# Mutating a nanobody against a DUF4176 protein

The target was a DUF4176 domain-containing protein from an unclassified Sarcina, possibly a single domain of it: MKYDRLLPIGSVIRIRGGKDLLMIMGCNQVNLQTRQLFDYSGVLYPTGYTDDHHVYIFDHDDIEAVYAVGYLDEESRAFQQEAVMENKKLRTGAMTVDELLGTGRSFDR

The starting binder was a nanobody (VHH) of 125 residues: QVQLVESGGGLVQTGGSLRLSCAASGRSISDYSMGWFRQAPGKEREFVSSIDSGGRFAFYANSVKGRFTISRDNAKNTVYLQMNSLKAEDTAVYYCAAWDYSILRVRTLSEIDYWGQGTQVTVSS

Folding the sequences together gives this model.
């Protein structure tokens, strides 16, 4: 499992089978109705966030193409490293979804 | 609760076309992702196609890509599946399904909130 598989927030991507582009707005996101973890949340390119009904959740493996990579500096790389580590813990069971929700860093659908 | 009723199935020859409809009642489908699944005798129910709540993302199983087109009309509370260039392998009961609008790609059938009763499609040579 590679911890560098999460794209930075702000990346513009296309998912497999989709014709529109998404902008990644969050990572390690949980759908509260299903209690499922997803790698990303995203909004429509180019309009961005308009309302919660136009926020989508998906996994890294759903991405077919990357059109732009989000801005990377020392601060964003530090956030990315923590996010990747949390993702690995969540996927392996070392961290629960409830523990993630307690951090306040997850999208709540 | 949402009730889903499929129609438009039937008998068609190889190379023919059919259009399936899925009429929803109870709630507006504008808040749901919608899709089509199919089940041939002795096989497990399999994904065919899906479309997000706004109609911006459509997904297809590889076996139907280029031949089938999903669409939705939220004002009529209806989802469609246009099936062209039909093959014997497309013979199955086709089911309409609905689930959480934010989930673009269903990973397991347990993610489906509502199922229709199914409509038979039979493709003869």
């Amino acid at each position: 499992m590679k911890y560098d598989r999460l794209l930075p927030i702000g990346s513009v991507i296309r998912i497999r089978g989709g014709k529109d582009l998404l902008m990644i707005m969050g990572c390690n996101q949980v759908n509260l109705q299903t209690r499922q973890l997803f790698d990303y949340s995203g909004v429509l390119y180019p309009t961005g966030y308009t309302d919660d009904h136009h926020v989508y959740i998906f996994d890294h493996d759903d991405i077919e193409a990357v059109y732009a990579v989000g801005y990377l500096d020392e601060e964003s790389r530090a956030f990315q490293q923590e996010a990747v580590m949390e993702n690995k813990k969540l996927r392996t069971g070392a961290m629960t979804v409830d523990e993630l929700l307690g951090t306040g860093r997850s999208f709540d659908r | 609760q949402v009730q889903l009723v499929e129609s438009g199935g039937g008998l068609v020859q190889t190379g023919g076309s059919l259009r399936l409809s899925c009429a929803a009642s109870g709630r507006s489908i504008s808040d749901y992702s919608m899709g089509w699944f199919r089940q041939a005798p002795g096989k497990e129910r399999e994904f065919v196609s899906s479309i997000d709540s706004g109609g911006r993302f459509a997904f297809y199983a590889n076996s139907v890509k280029g031949r089938f087109t999903i669409s939705r009309d939220n004002a009529k509370n209806t989802v469609y599946l246009q099936m062209n260039s039909l093959k014997a392998e497309d013979t199955a009961v086709y089911y309409c399904a609905a689930w959480d609008y934010s989930i673009l790609r269903v990973r397991t059938l347990s993610e489906i909130d509502y199922w229709g009763q199914g409509t038979q499609v039979t493709v003869s040579s």

The site lay mainly on strands and loops of the target. The binder's CDR2 loop faced a largely hydrophobic patch formed by target Ile15, Leu22, Leu44 and Tyr56, bordered by Arg16, Gly17, Gly18 and Asp20. CDR3 reached target Phe38 and Ile57 and the charged Asp59, Asp62 and Arg109, while CDR1 met target His53.

All structures and binding outcomes here were computed from models of the complex, not measured. Residues are numbered sequentially along each chain, without an antibody numbering scheme. Mutations were always in the binder, and each trial was compared with the parent, the best design up to that point.

Trial 1. In comparison to the parent, the binder carrying F57L showed a large gain in predicted affinity. In CDR2, Phe57 had spread across target Ile15, Gly18, Asp20, Leu22, Leu44 and Tyr56, whereas leucine lay against only Asp20 and Tyr56. Binder Tyr60 gained a backbone hydrogen bond to target Gly17, although binder Asp31 and Tyr101 lost hydrogen bonds. The smaller hydrophobic side chain may have let the neighbouring backbone settle closer to the target. F57L was carried forward.

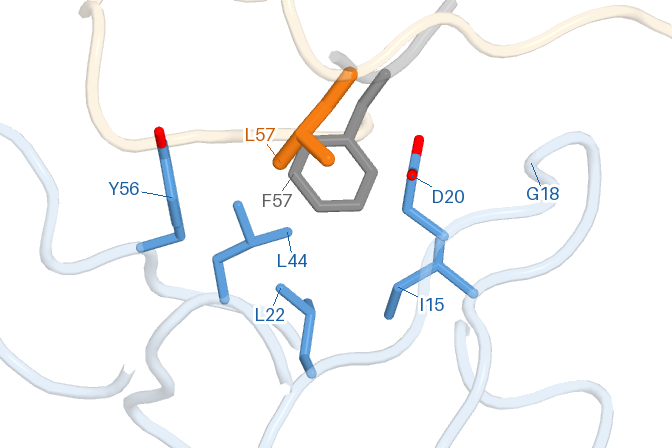
F57L beside target Ile15, Asp20, Leu22, Leu44 and Tyr56, with the old side chain gray, the new one orange and target residues blue. The close-ups each come from a single predicted structure, whose polar contacts are dashed; some don't hold up in repeat predictions, and the text doesn't count them.

Trial 2. With D31N and S102F, the complex was predicted to form far less readily. Binder Asp31 had only grazed target His53, but Ser102 in CDR3 had lain against target Ile57, backbone bonded to backbone. The variant could not be placed reliably. A phenyl ring may have been too bulky for so close an approach, though neither mutation was tested alone.

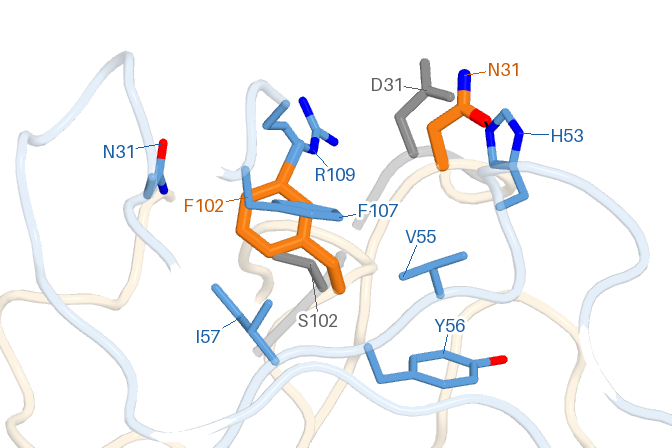
S102F and D31N with target Asn31, His53, Tyr56, Ile57 and Arg109.

Trial 3. A58P and L104I together strengthened predicted binding. Binder Leu104 had rested on target Tyr56; isoleucine also reached Ile15 and formed a backbone hydrogen bond with Ile57. Pro58, like the alanine before it, only brushed target Gly17 and Gly18. Isoleucine suits strand-like backbones and proline restricts flexibility, so either could have helped. Both entered the parent.

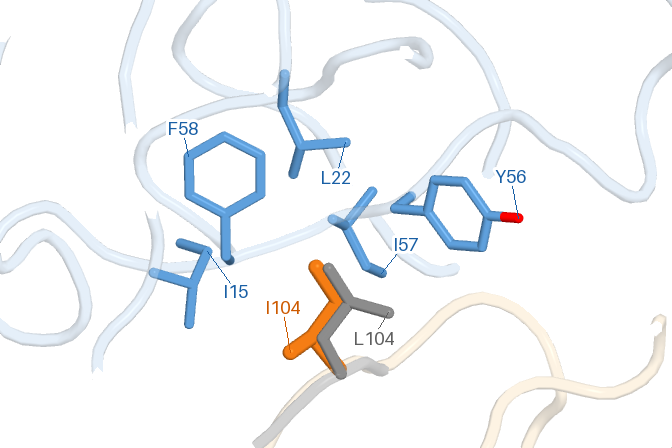
L104I among target Ile15, Leu22, Tyr56, Ile57 and Phe58.

Trial 4. R107K with S110A was expected to leave the binder holding the target less tightly. In CDR3, Arg107 had hydrogen-bonded to the backbone of target Leu37, lain against Phe38 and formed a salt bridge with Asp59. Lysine kept the salt bridge but lost Leu37 and Phe38, and remained near the like charge of target Arg91. Binder position 110 made no lasting contact in either form, so suspicion fell on the lysine.

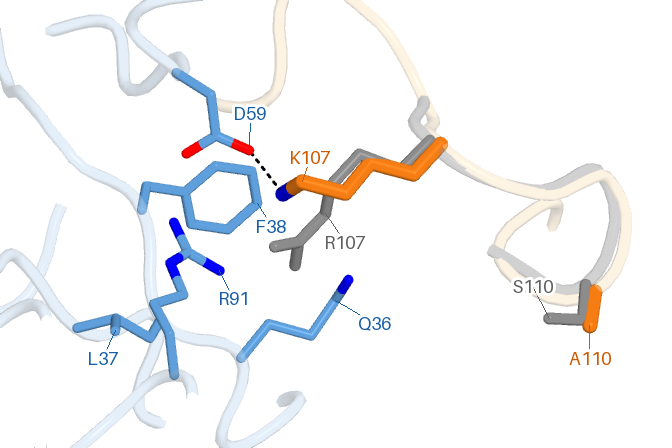
R107K and S110A with target Leu37, Phe38, Asp59 and Arg91.

Trial 5. For D52E with S53T, the predicted outcome was far worse. Binder Asp52 in CDR2 had nestled against target Tyr56 and hydrogen-bonded to it, while Ser53 scarcely met target His53. No dependable model of the new complex emerged. Both replacements preserved the chemistry but added a carbon, suggesting that this stretch had little room to spare.

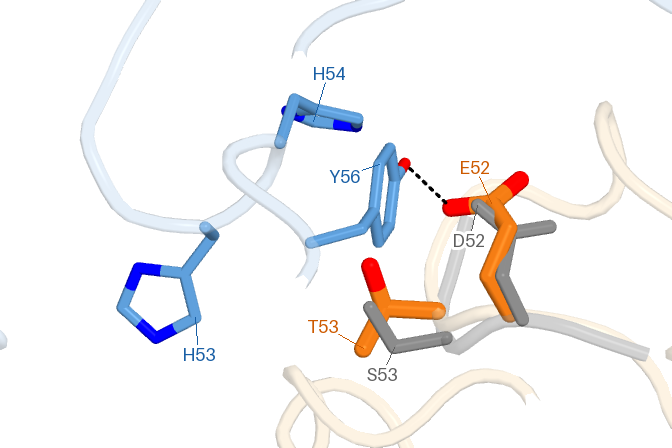
D52E and S53T near target His53, His54 and Tyr56.

Trial 6. Versus the parent, the combination of G54S, R107K and E111Q was predicted to bind worse. Binder Ser54 made fuller contact with target His54 than glycine had. Gln111 kept the glutamate's hydrogen bond to target Gln36 but lost its packing there. Lys107 again gave up target Leu37 and Phe38, and its salt bridge moved from Asp59 to Asp62. These losses may have outweighed the serine's contact.

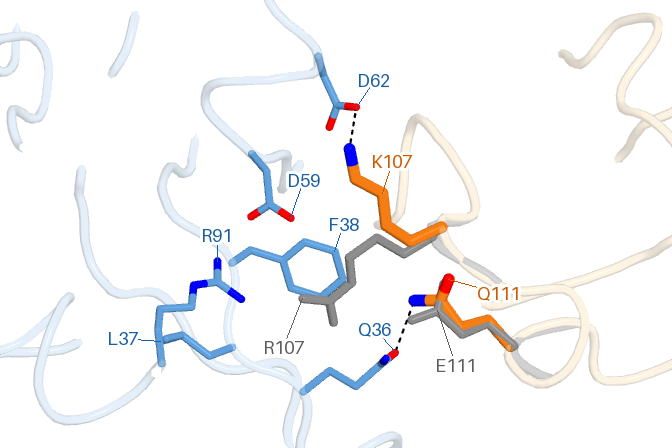
R107K and E111Q with target Gln36, Leu37, Phe38, Asp59 and Asp62.

Trial 7. The binder carrying L57F, P58K and Y101T showed a large loss of computed affinity. Phe57 met target Gly18 and Leu22 in place of Asp20 and Leu44, and binder Asp52 lost its hold on target Tyr56. Lys58, like the proline, made little contact. In CDR3, Tyr101 had lain against target His53 and hydrogen-bonded to Arg109, but the short threonine preserved neither interaction. Restoring phenylalanine reversed the first trial, though the blame could not be divided.

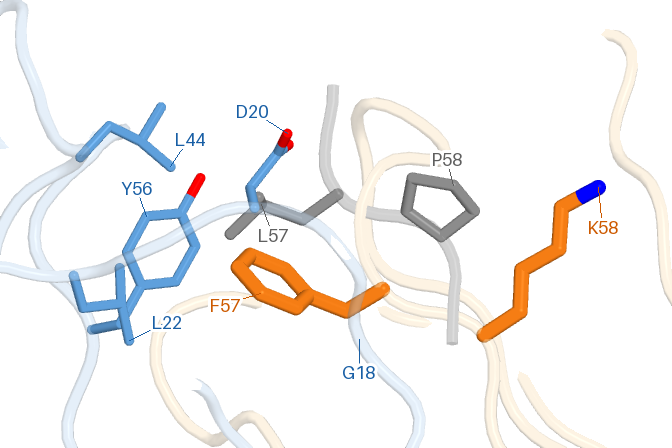
L57F and P58K with target Gly18, Asp20, Leu22, Leu44 and Tyr56.

Trial 8. When the binder underwent Y101P and R107K, its complex was expected to form much less readily. The models gave no trustworthy arrangement. Proline removed the ring and hydroxyl with which binder Tyr101 had engaged target His53 and Arg109, and may also have bent CDR3. Any such damage came alongside the replacement of binder Arg107, which had held target Leu37, Phe38 and Asp59.

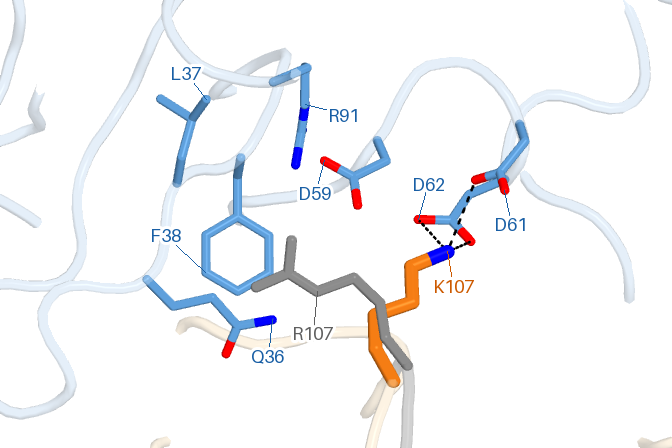
R107K with target Leu37, Phe38, Asp59, Asp62 and Arg91.

Trial 9. R107K alone weakened predicted binding. Lysine formed salt bridges with target Asp59 and Asp62 but lost the arginine's contacts with Leu37 and Phe38. Binder Ile104 also lost its backbone bond to target Ile57, while binder Tyr101 and Ser102 gained contact with target Arg109. In this parent, positive charge was apparently not enough; arginine's flat guanidinium group may have served better in joining a backbone and an aromatic ring.

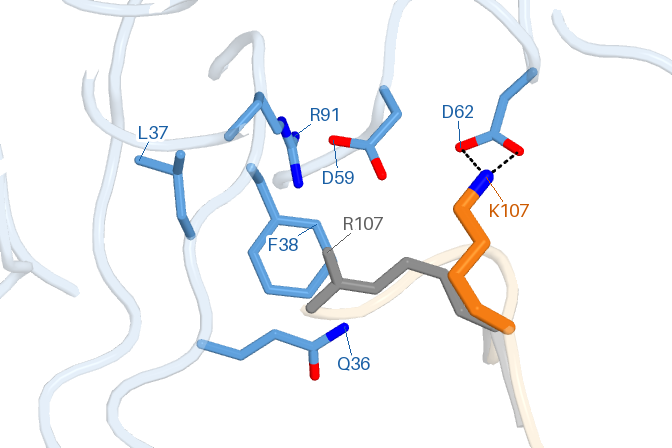
R107K beside target Gln36, Leu37, Phe38, Asp59 and Asp62.

Trial 10. By prediction, S53Y and R107Y left the binder gripping the target far less tightly. The variant's position on the target was uncertain. Tyrosine at binder position 107 could not reproduce the salt bridge to target Asp59, and at position 53 it put a large ring where a small serine had skimmed target His53. Lost charge, crowding or both could have been responsible.

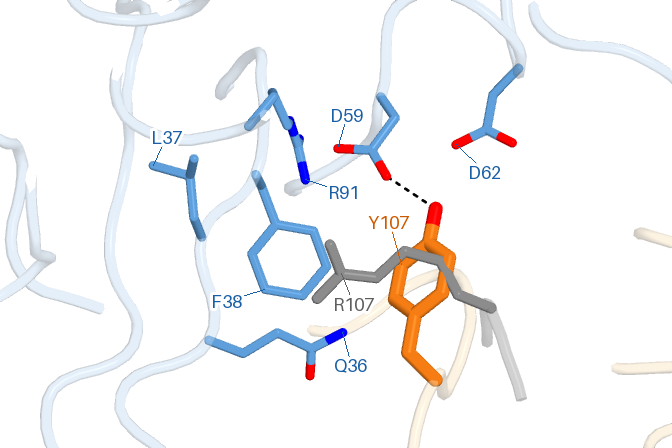
R107Y with target Leu37, Phe38, Asp59 and Arg91.

Trial 11. For G54S, R107K and I112V together, the predicted outcome was better. This time Lys107 retained the arginine's interactions with target Leu37, Phe38 and Asp59. Binder Ser54 only grazed target Tyr56, and Val112, like the isoleucine, had no stable target contact. In CDR2, Arg56 gained a salt bridge to target Asp20 and Leu57 reached target Ile15, while Phe59 left target Gly17 and Gly18. The contacts did not reveal why lysine fitted here, and no single mutation could be credited. All three were carried forward.

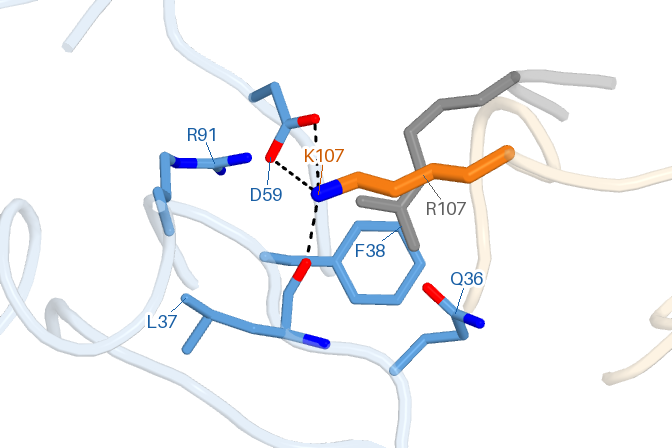
R107K amid target Gln36, Leu37, Phe38, Asp59 and Arg91.

Trial 12. Versus the new parent, the binder with L57F and I104L was computed to bind far worse. Both restored residues kept their predecessors' partners: target Ile15, Leu22, Leu44 and Tyr56 for position 57, and Ile15, Tyr56, Ile57 and Phe58 for position 104. Direct contacts therefore did not explain the drop. Binder Asp100 and Tyr101 even gained polar interactions, but binder Asp52 lost target Tyr56, as in trial 7. The larger ring may have disturbed this neighbouring interaction.

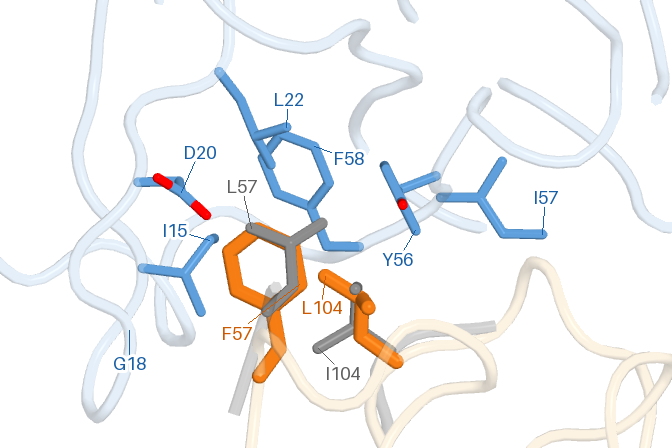
L57F and I104L with target Ile15, Leu22, Tyr56, Ile57 and Phe58.

Trial 13. In comparison to the parent, D31A with D52Y brought a steep fall in predicted affinity. No convincing complex was obtained. Binder Asp31 had been marginal to target His53, whereas binder Asp52 had hydrogen-bonded to target Tyr56. Together with trial 5, this suggested that position 52 needed a short polar side chain, although it was never mutated alone.

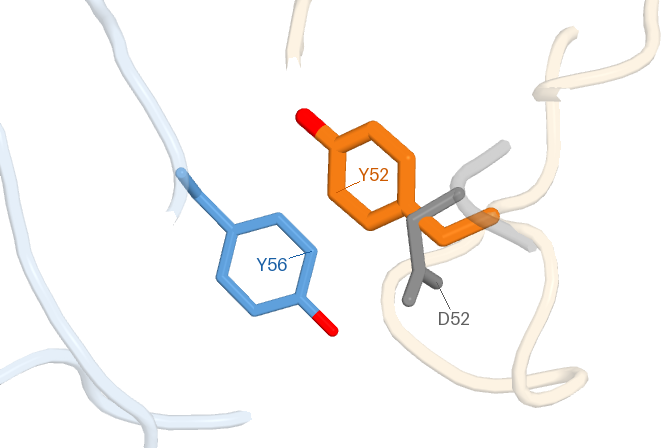
D52Y beside target Tyr56.

Trial 14. With P58Y and I104D, the complex was predicted to form far less readily. Binder Pro58 had rested on target Gly18, and Ile104 had sat among target Ile15, Tyr56 and Phe58. The variant's placement was unresolved. Burying a carboxylate among those hydrophobic side chains would probably be costly, and tyrosine may also have crowded the target's glycine loop.

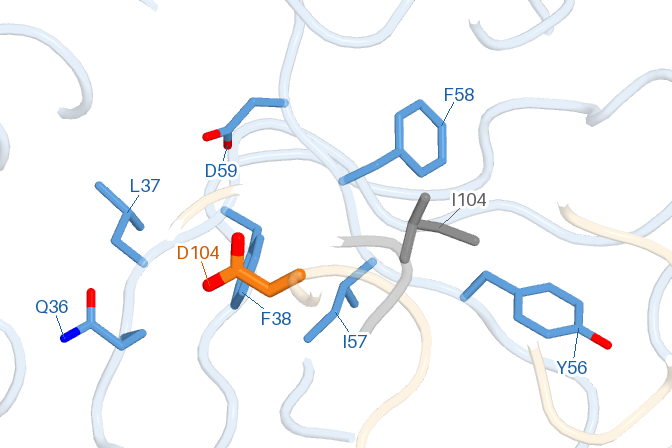
I104D laid onto the parent's pose, with target Phe38, Tyr56, Ile57, Phe58 and Asp59.

Trial 15. L57P and R105V greatly weakened modelled binding. Binder Leu57 had covered the hydrophobic patch around target Leu22, and Arg105 in CDR3 had formed salt bridges with target Asp59 and Asp62. No reliable structure showed what replaced these contacts. Valine could not pair with acids, and proline probably lacked leucine's reach and constrained CDR2.

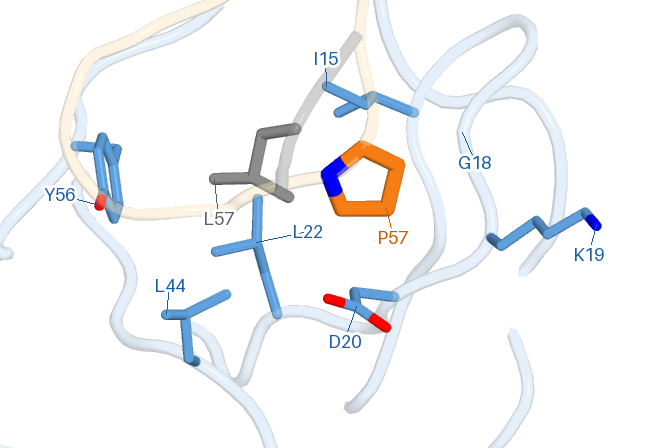
L57P laid onto the parent's pose, with target Ile15, Asp20, Leu22, Leu44 and Tyr56.

Trial 16. D100S with T108N was expected to leave the binder attached less tightly. Binder Asp100 in CDR3 had hydrogen-bonded to target Asn31, which the shorter serine hardly reached. Position 108 only brushed target Gln36 with either side chain, and binder Lys65 lost contact with target Gly17. The missing hydrogen bond was a plausible cause, though not an isolated one.

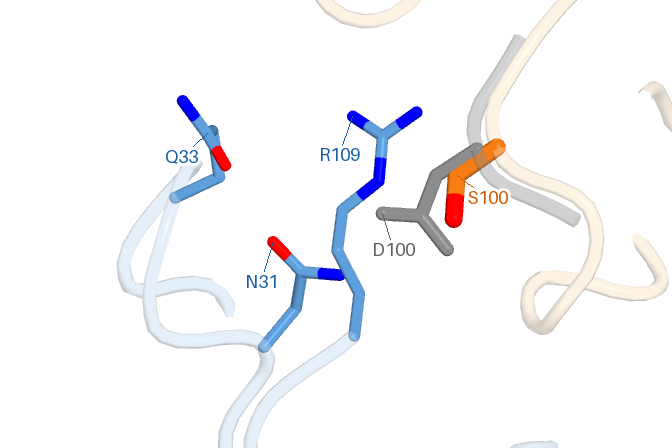
D100S with target Asn31, Gln33 and Arg109.

Trial 17. For P58F with I103W, the predicted outcome was far worse. Binder Ile103 had fitted against target Phe38 and Ile57, and Pro58 against target Gly18. The models did not settle on a credible complex. Both replacements were hydrophobic but much larger, so overfilling one or both sites was a reasonable inference.

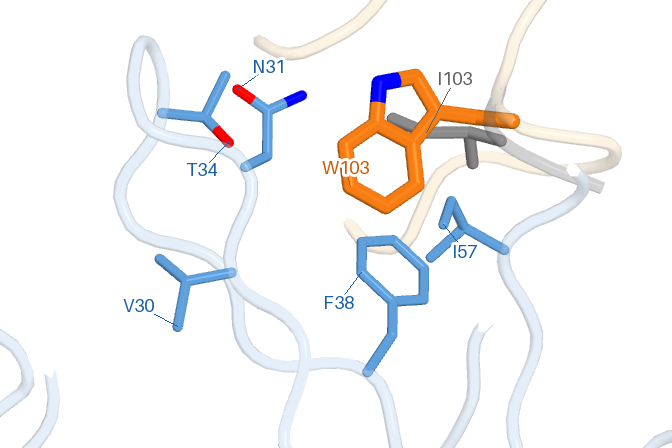
I103W among target Val30, Asn31, Thr34, Phe38 and Ile57.

The best design was that of trial 11, predicted to bind far better than the start. It carried G54S, F57L, A58P, L104I, R107K and I112V, and its interface was modelled with confidence.

Its sequence was: QVQLVESGGGLVQTGGSLRLSCAASGRSISDYSMGWFRQAPGKEREFVSSIDSSGRLPFYANSVKGRFTISRDNAKNTVYLQMNSLKAEDTAVYYCAAWDYSIIRVKTLSEVDYWGQGTQVTVSS

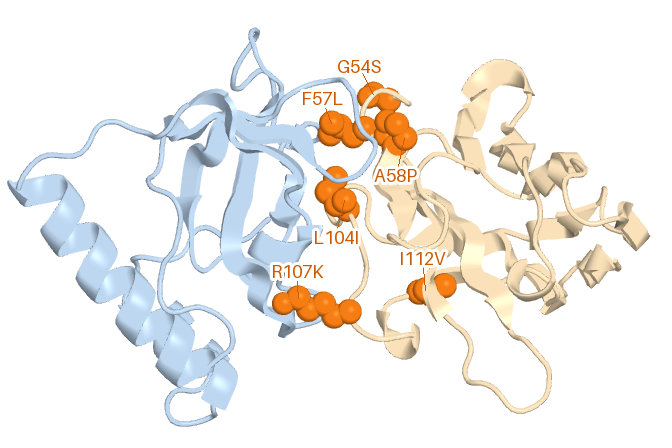
The final complex, with the target pale blue, the binder pale orange and side chains that differ from the start shown as orange spheres.

The predictions favored medium-sized aliphatic side chains at the centre of the interface: binder Leu57 on target Ile15, Leu22, Leu44 and Tyr56, Ile104 on target Ile15, Tyr56 and Phe58, and Ile103 on target Phe38 and Ile57. Leu57 had the clearest support, since its benefit was seen in isolation. Binder Ser102 and Ile104 anchored CDR3 through backbone bonds to target Ile57.

Around this core, the favored designs kept binder Asp52 for target Tyr56, Asp100 for target Asn31, and Tyr101 for target His53 and Arg109. Positive binder residues met the target's acids: Arg56 with Asp20, Arg105 with Asp59 and Asp62, and framework Lys65 with Glu64. Position 107 paired with target Asp59 and fared best when it also held Leu37 and Phe38, which lysine managed only in the combination of trial 11.

On evidence mostly from combined mutations, the predictions argued against larger side chains at binder positions 52, 53, 58, 102 and 103, phenylalanine or proline at 57, a charge at 104, shorter residues at 100 and 101, and loss of positive charge at 105 or 107.